The target is an archaeal DUF99 family protein.

Target sequence: MTNVMTVKKEIRILGLDTCRKGVIIGAVVRGGLYLDGVLRLHGADSTNSRAVAKYVRTSRYYPELRVVMTHDKRQTLNGKRLEKAVGLPLIQVATGPTPGYRRYLTKNGTANIRTRLPVETVTRIVALTWTQGKMPEPLRVSHLIAMSKPVALNRRV

Starting minibinder: MIEKMTYEELIDLLKVLMGEEAAKEIEKSIKKYGNRKEAKEKLRQVVRVVLAQVLGEDVVEEK

Backbone model:
């Protein structure tokens, strides 16, 4: 077990969302407070865990990141492979009860999580990052971006 | 073009691209910056990504 007992309020966490086919949206957030950046990987690489990991590792955010959080609704990623290739602890979040996931109680509700991190560490991270809405902030922001669609933008200016 | 837009112009564009409610939710995570220049830069990054989502293309970050 690694000694990761120091979880600072401003811990940098990357959230990855796969809800839209053919693309992964990432959001880098300090704890649950500040959006530091966004990432987008489109195309065939978006369903390849090692390609996704390489994209993250070559991003300008990687040196500061401490944790990667995923909401892989489309199940396009292999968690073990992603974690190994990216070289950071992974927190996989599911929207409902899922085999192999554990339930974590937070003030904002129940999170279904699969991770190699200790329960105490995960609980602190989720508590720090779930400050509003239905998901921890890195996942909330990445999901909002992933769900964006044209709003009649070509009809009236 | 995006790199020359003001913060308010970027917010207006974001509202067009993703809808007013969703844009306001993104803005909450951005406005917490005390430095307006940093907030504008982060908003610009979001707008580029959202444009790519709407158009179905990769956004090229040029000089």
């Amino acid at each position: 077990m690694t000694n990761v007992m120091t979880v600072k309020k401003e811990i940098r966490i990357l959230g990855l969302d796969t809800c839209r086919k053919g693309v992964i949206i990432g959001a880098v957030v300090r704890g649950g407070l500040y959006l530091d950046g966004v990432l987008r990987l489109h195309g065939a690489d978006s369903t390849n865990s090692r390609a996704v990991a390489k994209y993250v590792r070559t991003s300008r955010y990687y040196p500061e990141l401490r944790v990667v959080m995923t909401h892989d609704k489309r199940q396009t990623l292999n968690g073990k492979r992603l974690e190994k290739a990216v070289g950071l602890p992974l927190i996989q979040v599911a929207t409902g009860p899922t085999p192999g996931y554990r339930r974590y109680l937070t003030k904002n509700g129940t999170a279904n999580i699969r991770t190699r991190l200790p329960v105490e560490t995960v609980t602190r991270i989720v508590a720090l990052t779930w400050t509003q809405g239905k998901m921890p902030e890195p996942l909330r922001v990445s999901h909002l971006i992933a769900m964006s669609k044209p709003v009649a933008l070509n009809r009236r200016v | 073009m995006i790199e020359k837009m003001t913060y308010e112009e970027l917010i207006d564009l974001l509202k067009v691209l993703m809808g007013e409610e969703a844009a306001k939710e993104i803005e909450k995570s951005i406005k917490k910056y005390g430095n307006r220049k940093e907030a504008k830069e982060k908003l610009r990054q979001v707008v580029r990504v959202v444009l790519a989502q709407v158009l179905g293309e990769d956004v090229v970050e040029e000089k």

All structures and binding outcomes described here are computed predictions, not experimental measurements.

The first candidate has alanine in place of Val16 and ranks level with the starting design, which remains the template, meaning the best design so far. Either side chain at this helix 1 position only grazes target Val151, so trimming it seems to cost little.

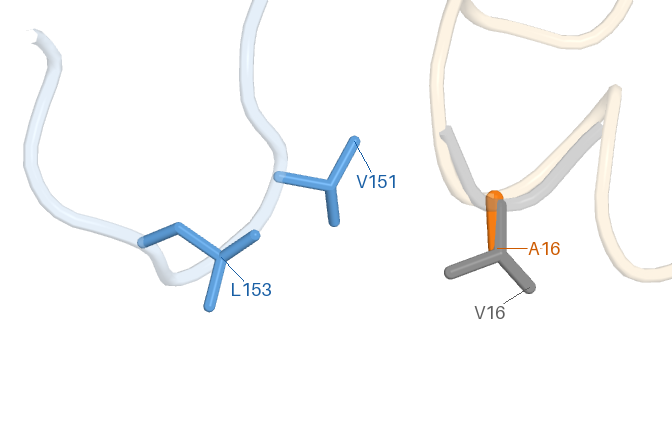
Alanine (orange) in place of binder Val16 (gray), with target Val151 and Leu153 in blue. Dashes in these pictures mark polar contacts in a single prediction; the text counts only contacts that most of the models share.

With isoleucine in place of Leu17, histidine in place of Ala22 and alanine in place of Lys32, the design ranks worse. In the template, Leu17 and Ala22 make only glancing contact, while Lys32 rests against target Leu33 and Tyr34. The candidate cannot be placed reliably on the target, so the cause is unclear.

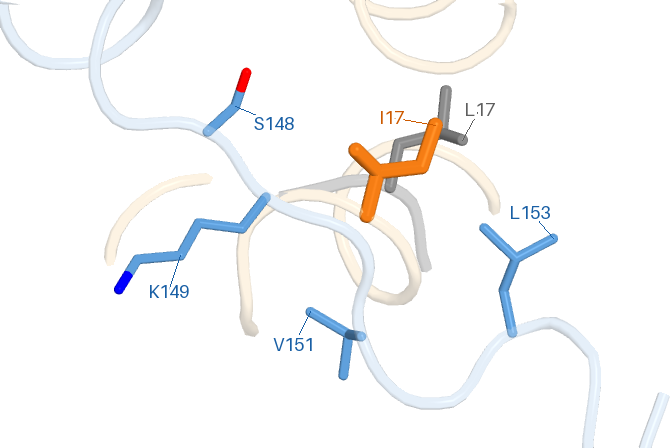
Isoleucine in place of Leu17, overlaid on the template's pose near target Lys149 and Val151.

Asparagine in place of Met18 ranks worse. The helix 1 methionine lies against target Leu144 and Ser148. A shorter, polar side chain would probably cover that patch poorly, though there is no dependable pose to confirm it.

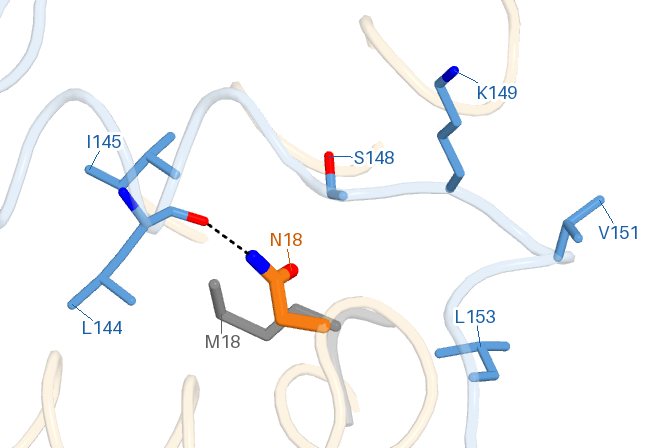
Asparagine in place of Met18, near target Leu144 and Ser148.

A candidate with lysine in place of Glu21 and valine in place of Ser29, both in helix 2, ranks better and becomes the template. Position 21 has no lasting contact before or after. Ser29 hydrogen-bonds to target Glu137 and Arg140, whereas valine nestles against target Leu35 and Val141 and forms a backbone-to-backbone hydrogen bond with that leucine. A nonpolar fit is a plausible reason, but the two replacements are not tested apart.

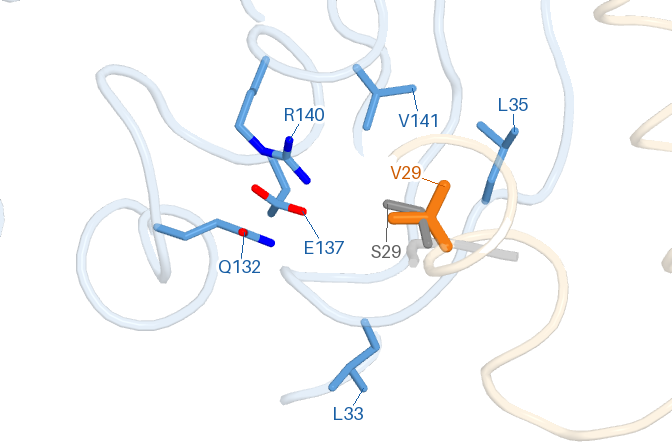
Valine in place of Ser29, near target Leu35, Glu137 and Val141.

Leucine in place of Ile26, together with glutamate in place of Gln53, ranks worse. In helix 2, position 26 keeps its packing with target Ile145 but loses target Leu144. In helix 3, position 53 shifts from target Ile25 to target Val23 and Arg40, forming a salt bridge with the latter. Binder Lys42 and Val46 also lose packing, and these losses may outweigh the new charge pair.

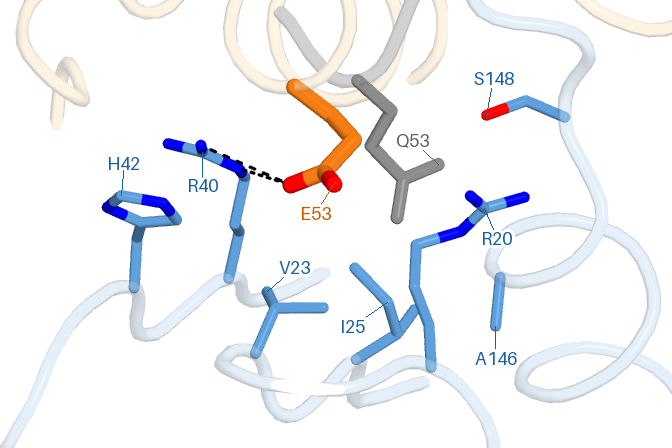
Glutamate in place of Gln53, near target Val23, Ile25 and Arg40.

Putting tryptophan in place of Leu17 and histidine in place of Glu61 gives a worse ranking. Where leucine skims the surface, tryptophan leans on target Pro150 and makes a backbone hydrogen bond with target Lys149. Loop position 61 loses only a faint contact with target Tyr55. These contacts do not explain the drop.

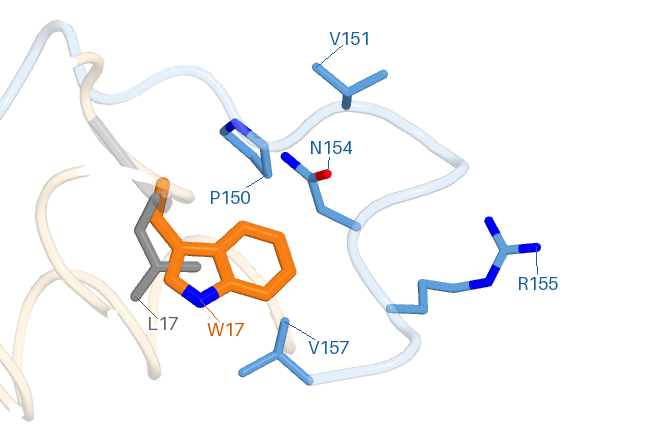
Tryptophan in place of Leu17, near target Pro150 and Val151.

With glutamate in place of Val16 and glutamine in place of Lys63, the candidate ranks better, and both replacements are kept. Position 16 goes from no stable contact to brushing target Pro150 and Val151, while position 63 stays free. Both make the binder more negative, which might suit the target's basic tail, but the contacts give no clear reason.

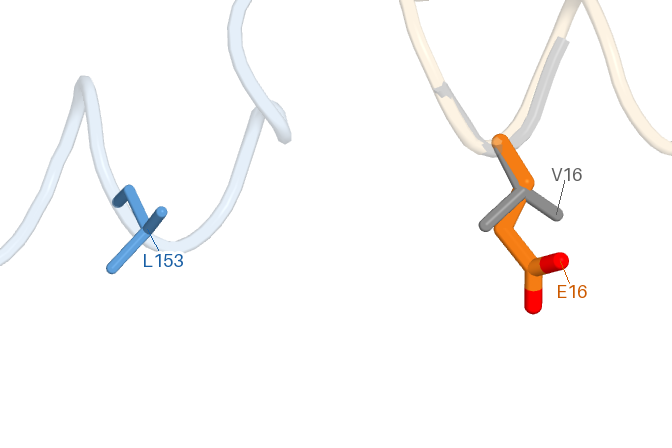
Glutamate in place of Val16, near target Leu153.

Asparagine in place of Val29 ranks worse. The backbone hydrogen bond with target Leu35 survives, but the packing against target Leu35 and Val141 disappears. As a lone replacement, it suggests that the nonpolar side chain matters in its own right.

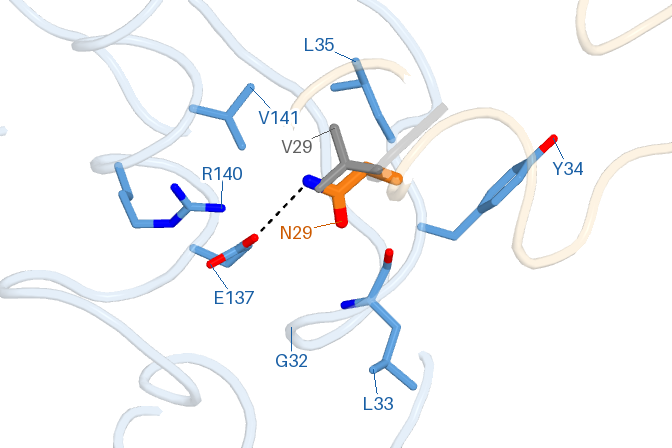
Asparagine in place of Val29, near target Leu35 and Val141.

Isoleucine in place of Gln53 ranks better and joins the template. Glutamine lies against target Arg20 and hydrogen-bonds to the backbone of target Ala146. Isoleucine gives up that bond but keeps the arginine contact and adds target Ile25 and Ile145, probably burying more hydrophobic surface. Salt bridges also appear from binder Glu16 to target Arg156 and from binder Glu57 to target Arg20.

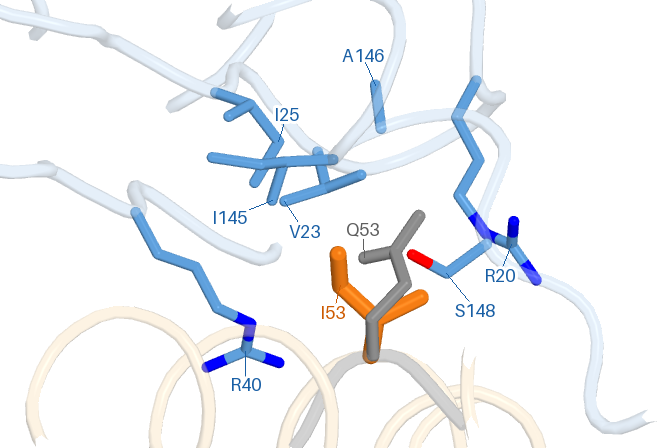
Isoleucine in place of Gln53, near target Arg20, Ile25 and Ile145.

Isoleucine in place of Val50 plus lysine in place of Gly56 leaves the ranking about the same, so the template stands. The larger residue at 50 turns light contact with target Ile145 and Ser148 into packing. That may be offset elsewhere, as loop position 56 stops brushing target Arg40 and binder Glu16 loses its salt bridge.

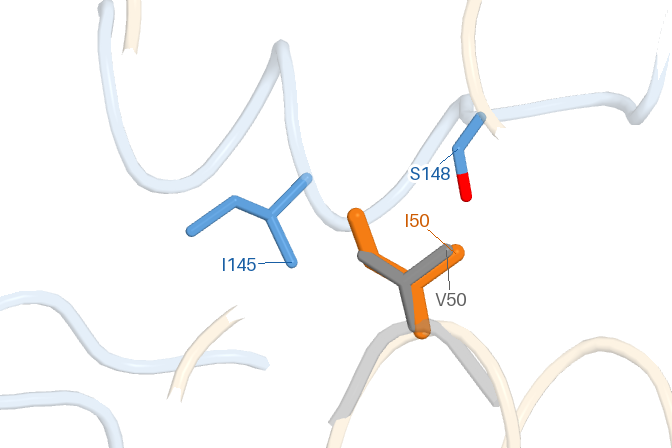
Isoleucine in place of Val50, near target Ile145 and Ser148.

The candidate with leucine in place of Val29 and glycine in place of Lys42 ranks worse. Leucine only skims the site around target Leu35 and Val141, without valine's packing or backbone bond. Glycine removes the lysine's contacts with target Leu35 and Asp36 and may also loosen helix 3. Either replacement could be responsible.

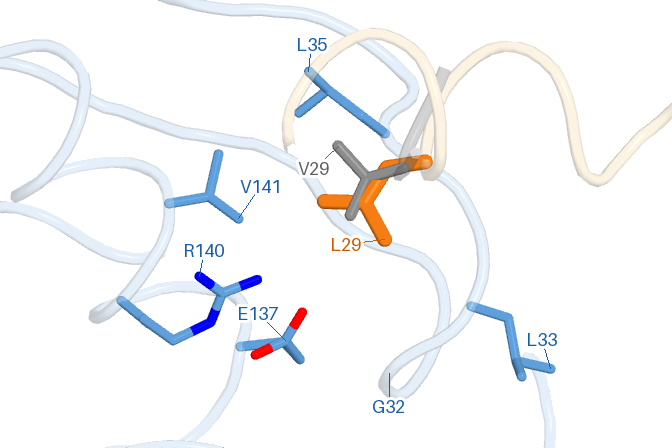
Leucine in place of Val29, near target Leu35 and Val141.

With leucine in place of Ala22 and threonine in place of Ala52, the design ranks far worse. Position 22 still grazes target Leu144, and position 52 still sits against target Arg40. However, binder Glu25 loses its packing with target Leu144, and binder Glu57 its salt bridge with target Arg20. The added bulk may nudge the helices out of position.

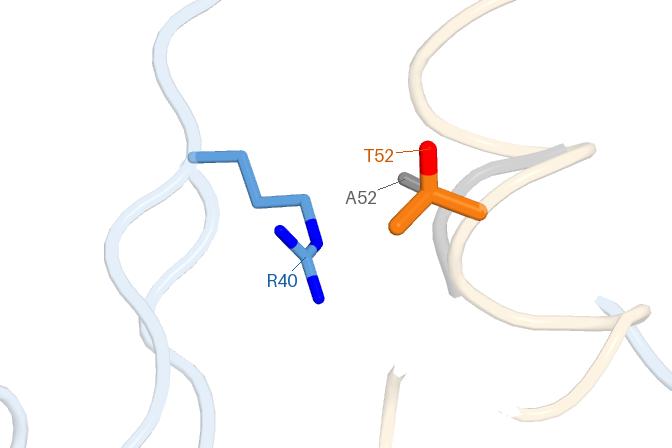
Threonine in place of Ala52, beside target Arg40.

Glutamate in place of Asp58 makes no real difference to the ranking and is not adopted. Neither acid at this loop position holds a contact with the target. The salt bridge from binder Glu16 disappears at little apparent cost.

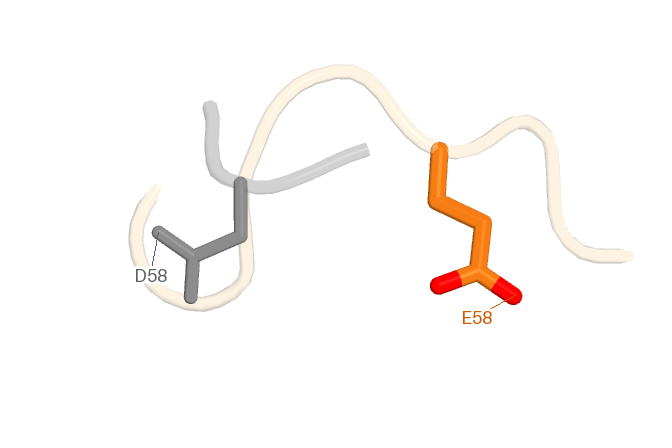
Glutamate in place of Asp58, with the template overlaid on the new pose and no target residue close enough to draw.

Serine in place of Val29 combined with glutamate in place of Ile53 ranks worse. Serine keeps the backbone bond but trades valine's packing for a hydrogen bond to target Glu137. Glutamate forms salt bridges with target Arg20 and Arg40 but loses target Ile145. The polar gains apparently do not repay the lost hydrophobic contact.

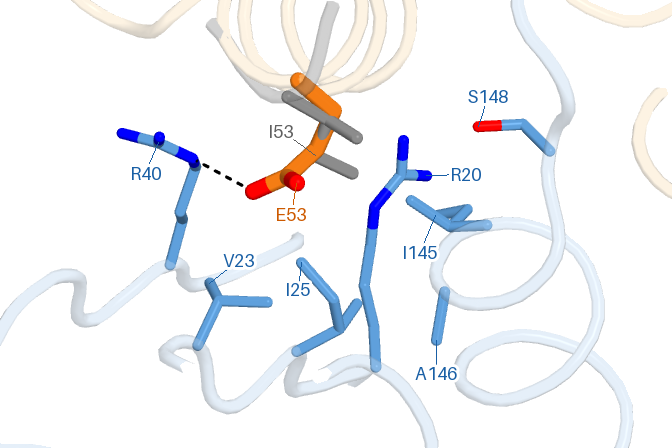
Glutamate in place of Ile53, near target Arg20, Arg40 and Ile145.

A candidate carrying lysine in place of Val29, glutamate in place of Ile53 and tryptophan in place of Glu57 ranks far worse. It puts charges at two hydrophobic contact points and removes the acid that pairs with target Arg20. No trustworthy pose emerges, so the share of each is unknown.

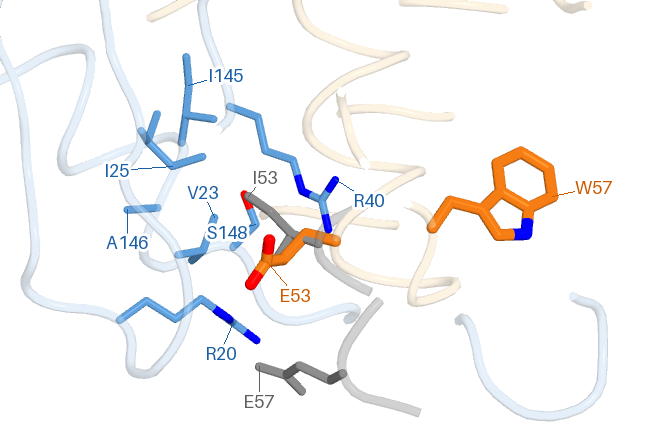
Glutamate in place of Ile53 and tryptophan in place of Glu57, overlaid on the template's pose near target Arg20, Ile25 and Arg40.

Valine in place of Glu16 and serine in place of Val29, both starting residues, rank worse together. Position 16 loses its salt bridge with target Arg156. Position 29 exchanges its hold on target Leu35 and Val141 for hydrogen bonds to target Glu137 and Arg140, so the result again fits a preference for valine there.

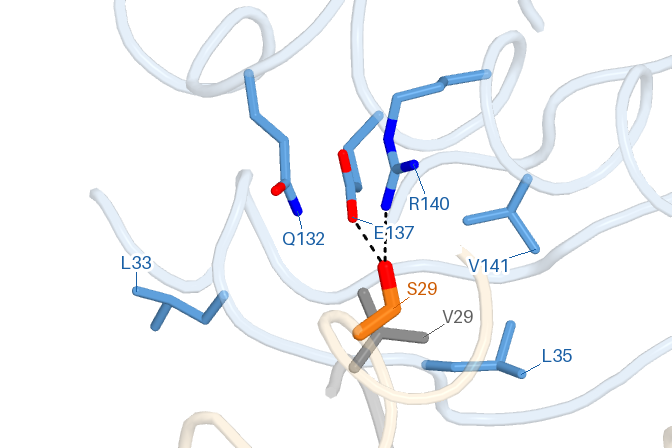
Serine in place of Val29, near target Leu35, Glu137 and Arg140.

With arginine in place of Tyr33, isoleucine in place of Glu57 and glutamate in place of Asp58, the candidate ranks better, and all three loop replacements enter the template. Arginine drops tyrosine's contacts with target Leu35 and Asp36, stays against target Tyr34 and hydrogen-bonds to it, despite the like charge of target Arg30 nearby. Position 57 loses its salt bridge with target Arg20, while the previously free position 58 gains one with target Arg40. The backbones of binder Leu17 and Ile53 also gain hydrogen bonds, to target Lys149 and Arg20 respectively. No single replacement can take the credit, and Glu58 alone is neutral.

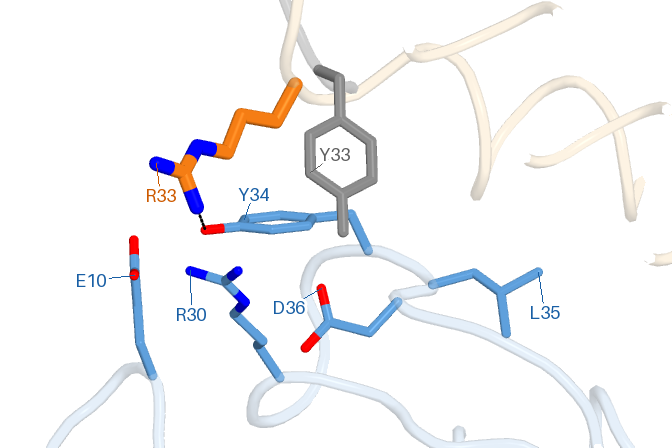
Arginine in place of Tyr33, near target Arg30, Tyr34 and Asp36.

Leucine in place of Val29 alongside isoleucine in place of Val54 ranks worse. Leucine retains the backbone bond but settles against target Leu33 instead of target Leu35 and Val141. In helix 3, position 54 keeps target Pro150 and loses target Ser148. Binder Glu25 and Ile26 both lose packing with target Leu144, which suggests that the larger side chains disturb how helix 2 sits.

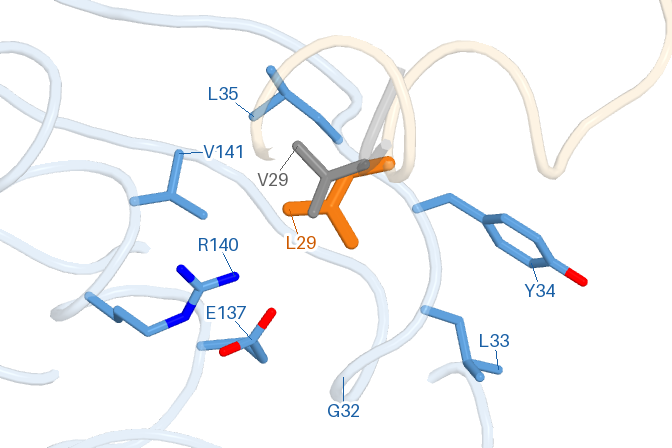
Leucine in place of Val29, near target Leu33, Leu35 and Val141.

Placing tryptophan in place of Ile30 and leucine in place of Ala52 gives a far worse ranking. In helix 2, tryptophan turns a light touch on target Leu35 into packing with target Tyr34 and Leu35. Position 52 stays against target Arg40, and binder Leu17 loses its backbone bond to target Lys149. The contacts hardly account for so large a fall, though crowding at position 52 would also fit the threonine result.

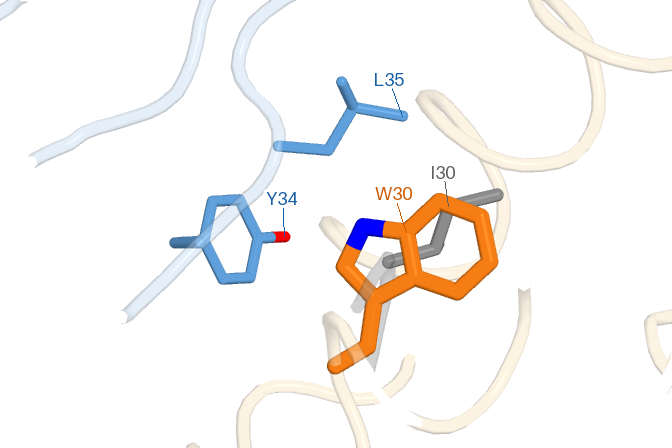
Tryptophan in place of Ile30, near target Tyr34 and Leu35.

The best design overall carries Glu16, Lys21, Val29, Arg33, Ile53, Ile57, Glu58 and Gln63. It ranks far better than the start, and its interface is predicted with confidence.

Final sequence: MIEKMTYEELIDLLKELMGEKAAKEIEKVIKKRGNRKEAKEKLRQVVRVVLAIVLGIEVVEEQ

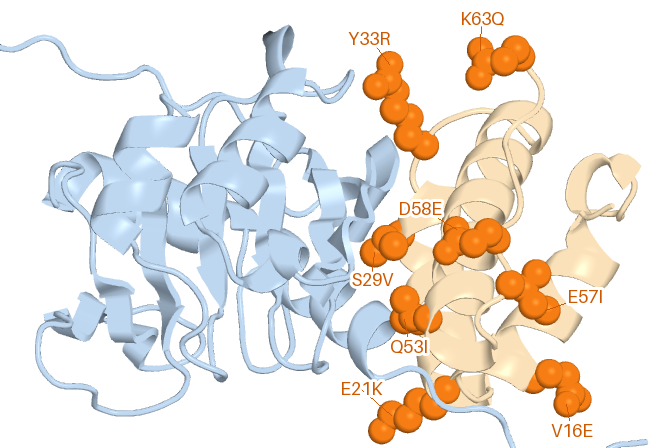
The final complex, with the target in pale blue, the binder in pale orange and the replaced side chains as orange spheres.

Against this target, the predictions favor closely fitting hydrophobic side chains at binder positions 29 and 53. Valine suits 29, against target Leu35 and Val141, and isoleucine suits 53, against target Ile25 and Ile145. Around them, the best design keeps binder Met18 on target Ser148, binder Ile26 on target Leu144 and Ile145, and binder Lys42 on target Leu35 and Asp36. Its acids at 25 and 58 pair with target Arg140 and Arg40 respectively, and its backbone at 16 and 17 bonds to target Val151 and Lys149.

The predictions disfavor asparagine at binder position 18 or 29. Candidates that introduce serine, leucine or lysine at 29, or glutamate at 53, also rank worse, and those that enlarge Ala52 rank far worse, although always in company with other replacements. In these models, extra hydrogen bonds and salt bridges appear to be a poor trade for snug nonpolar packing.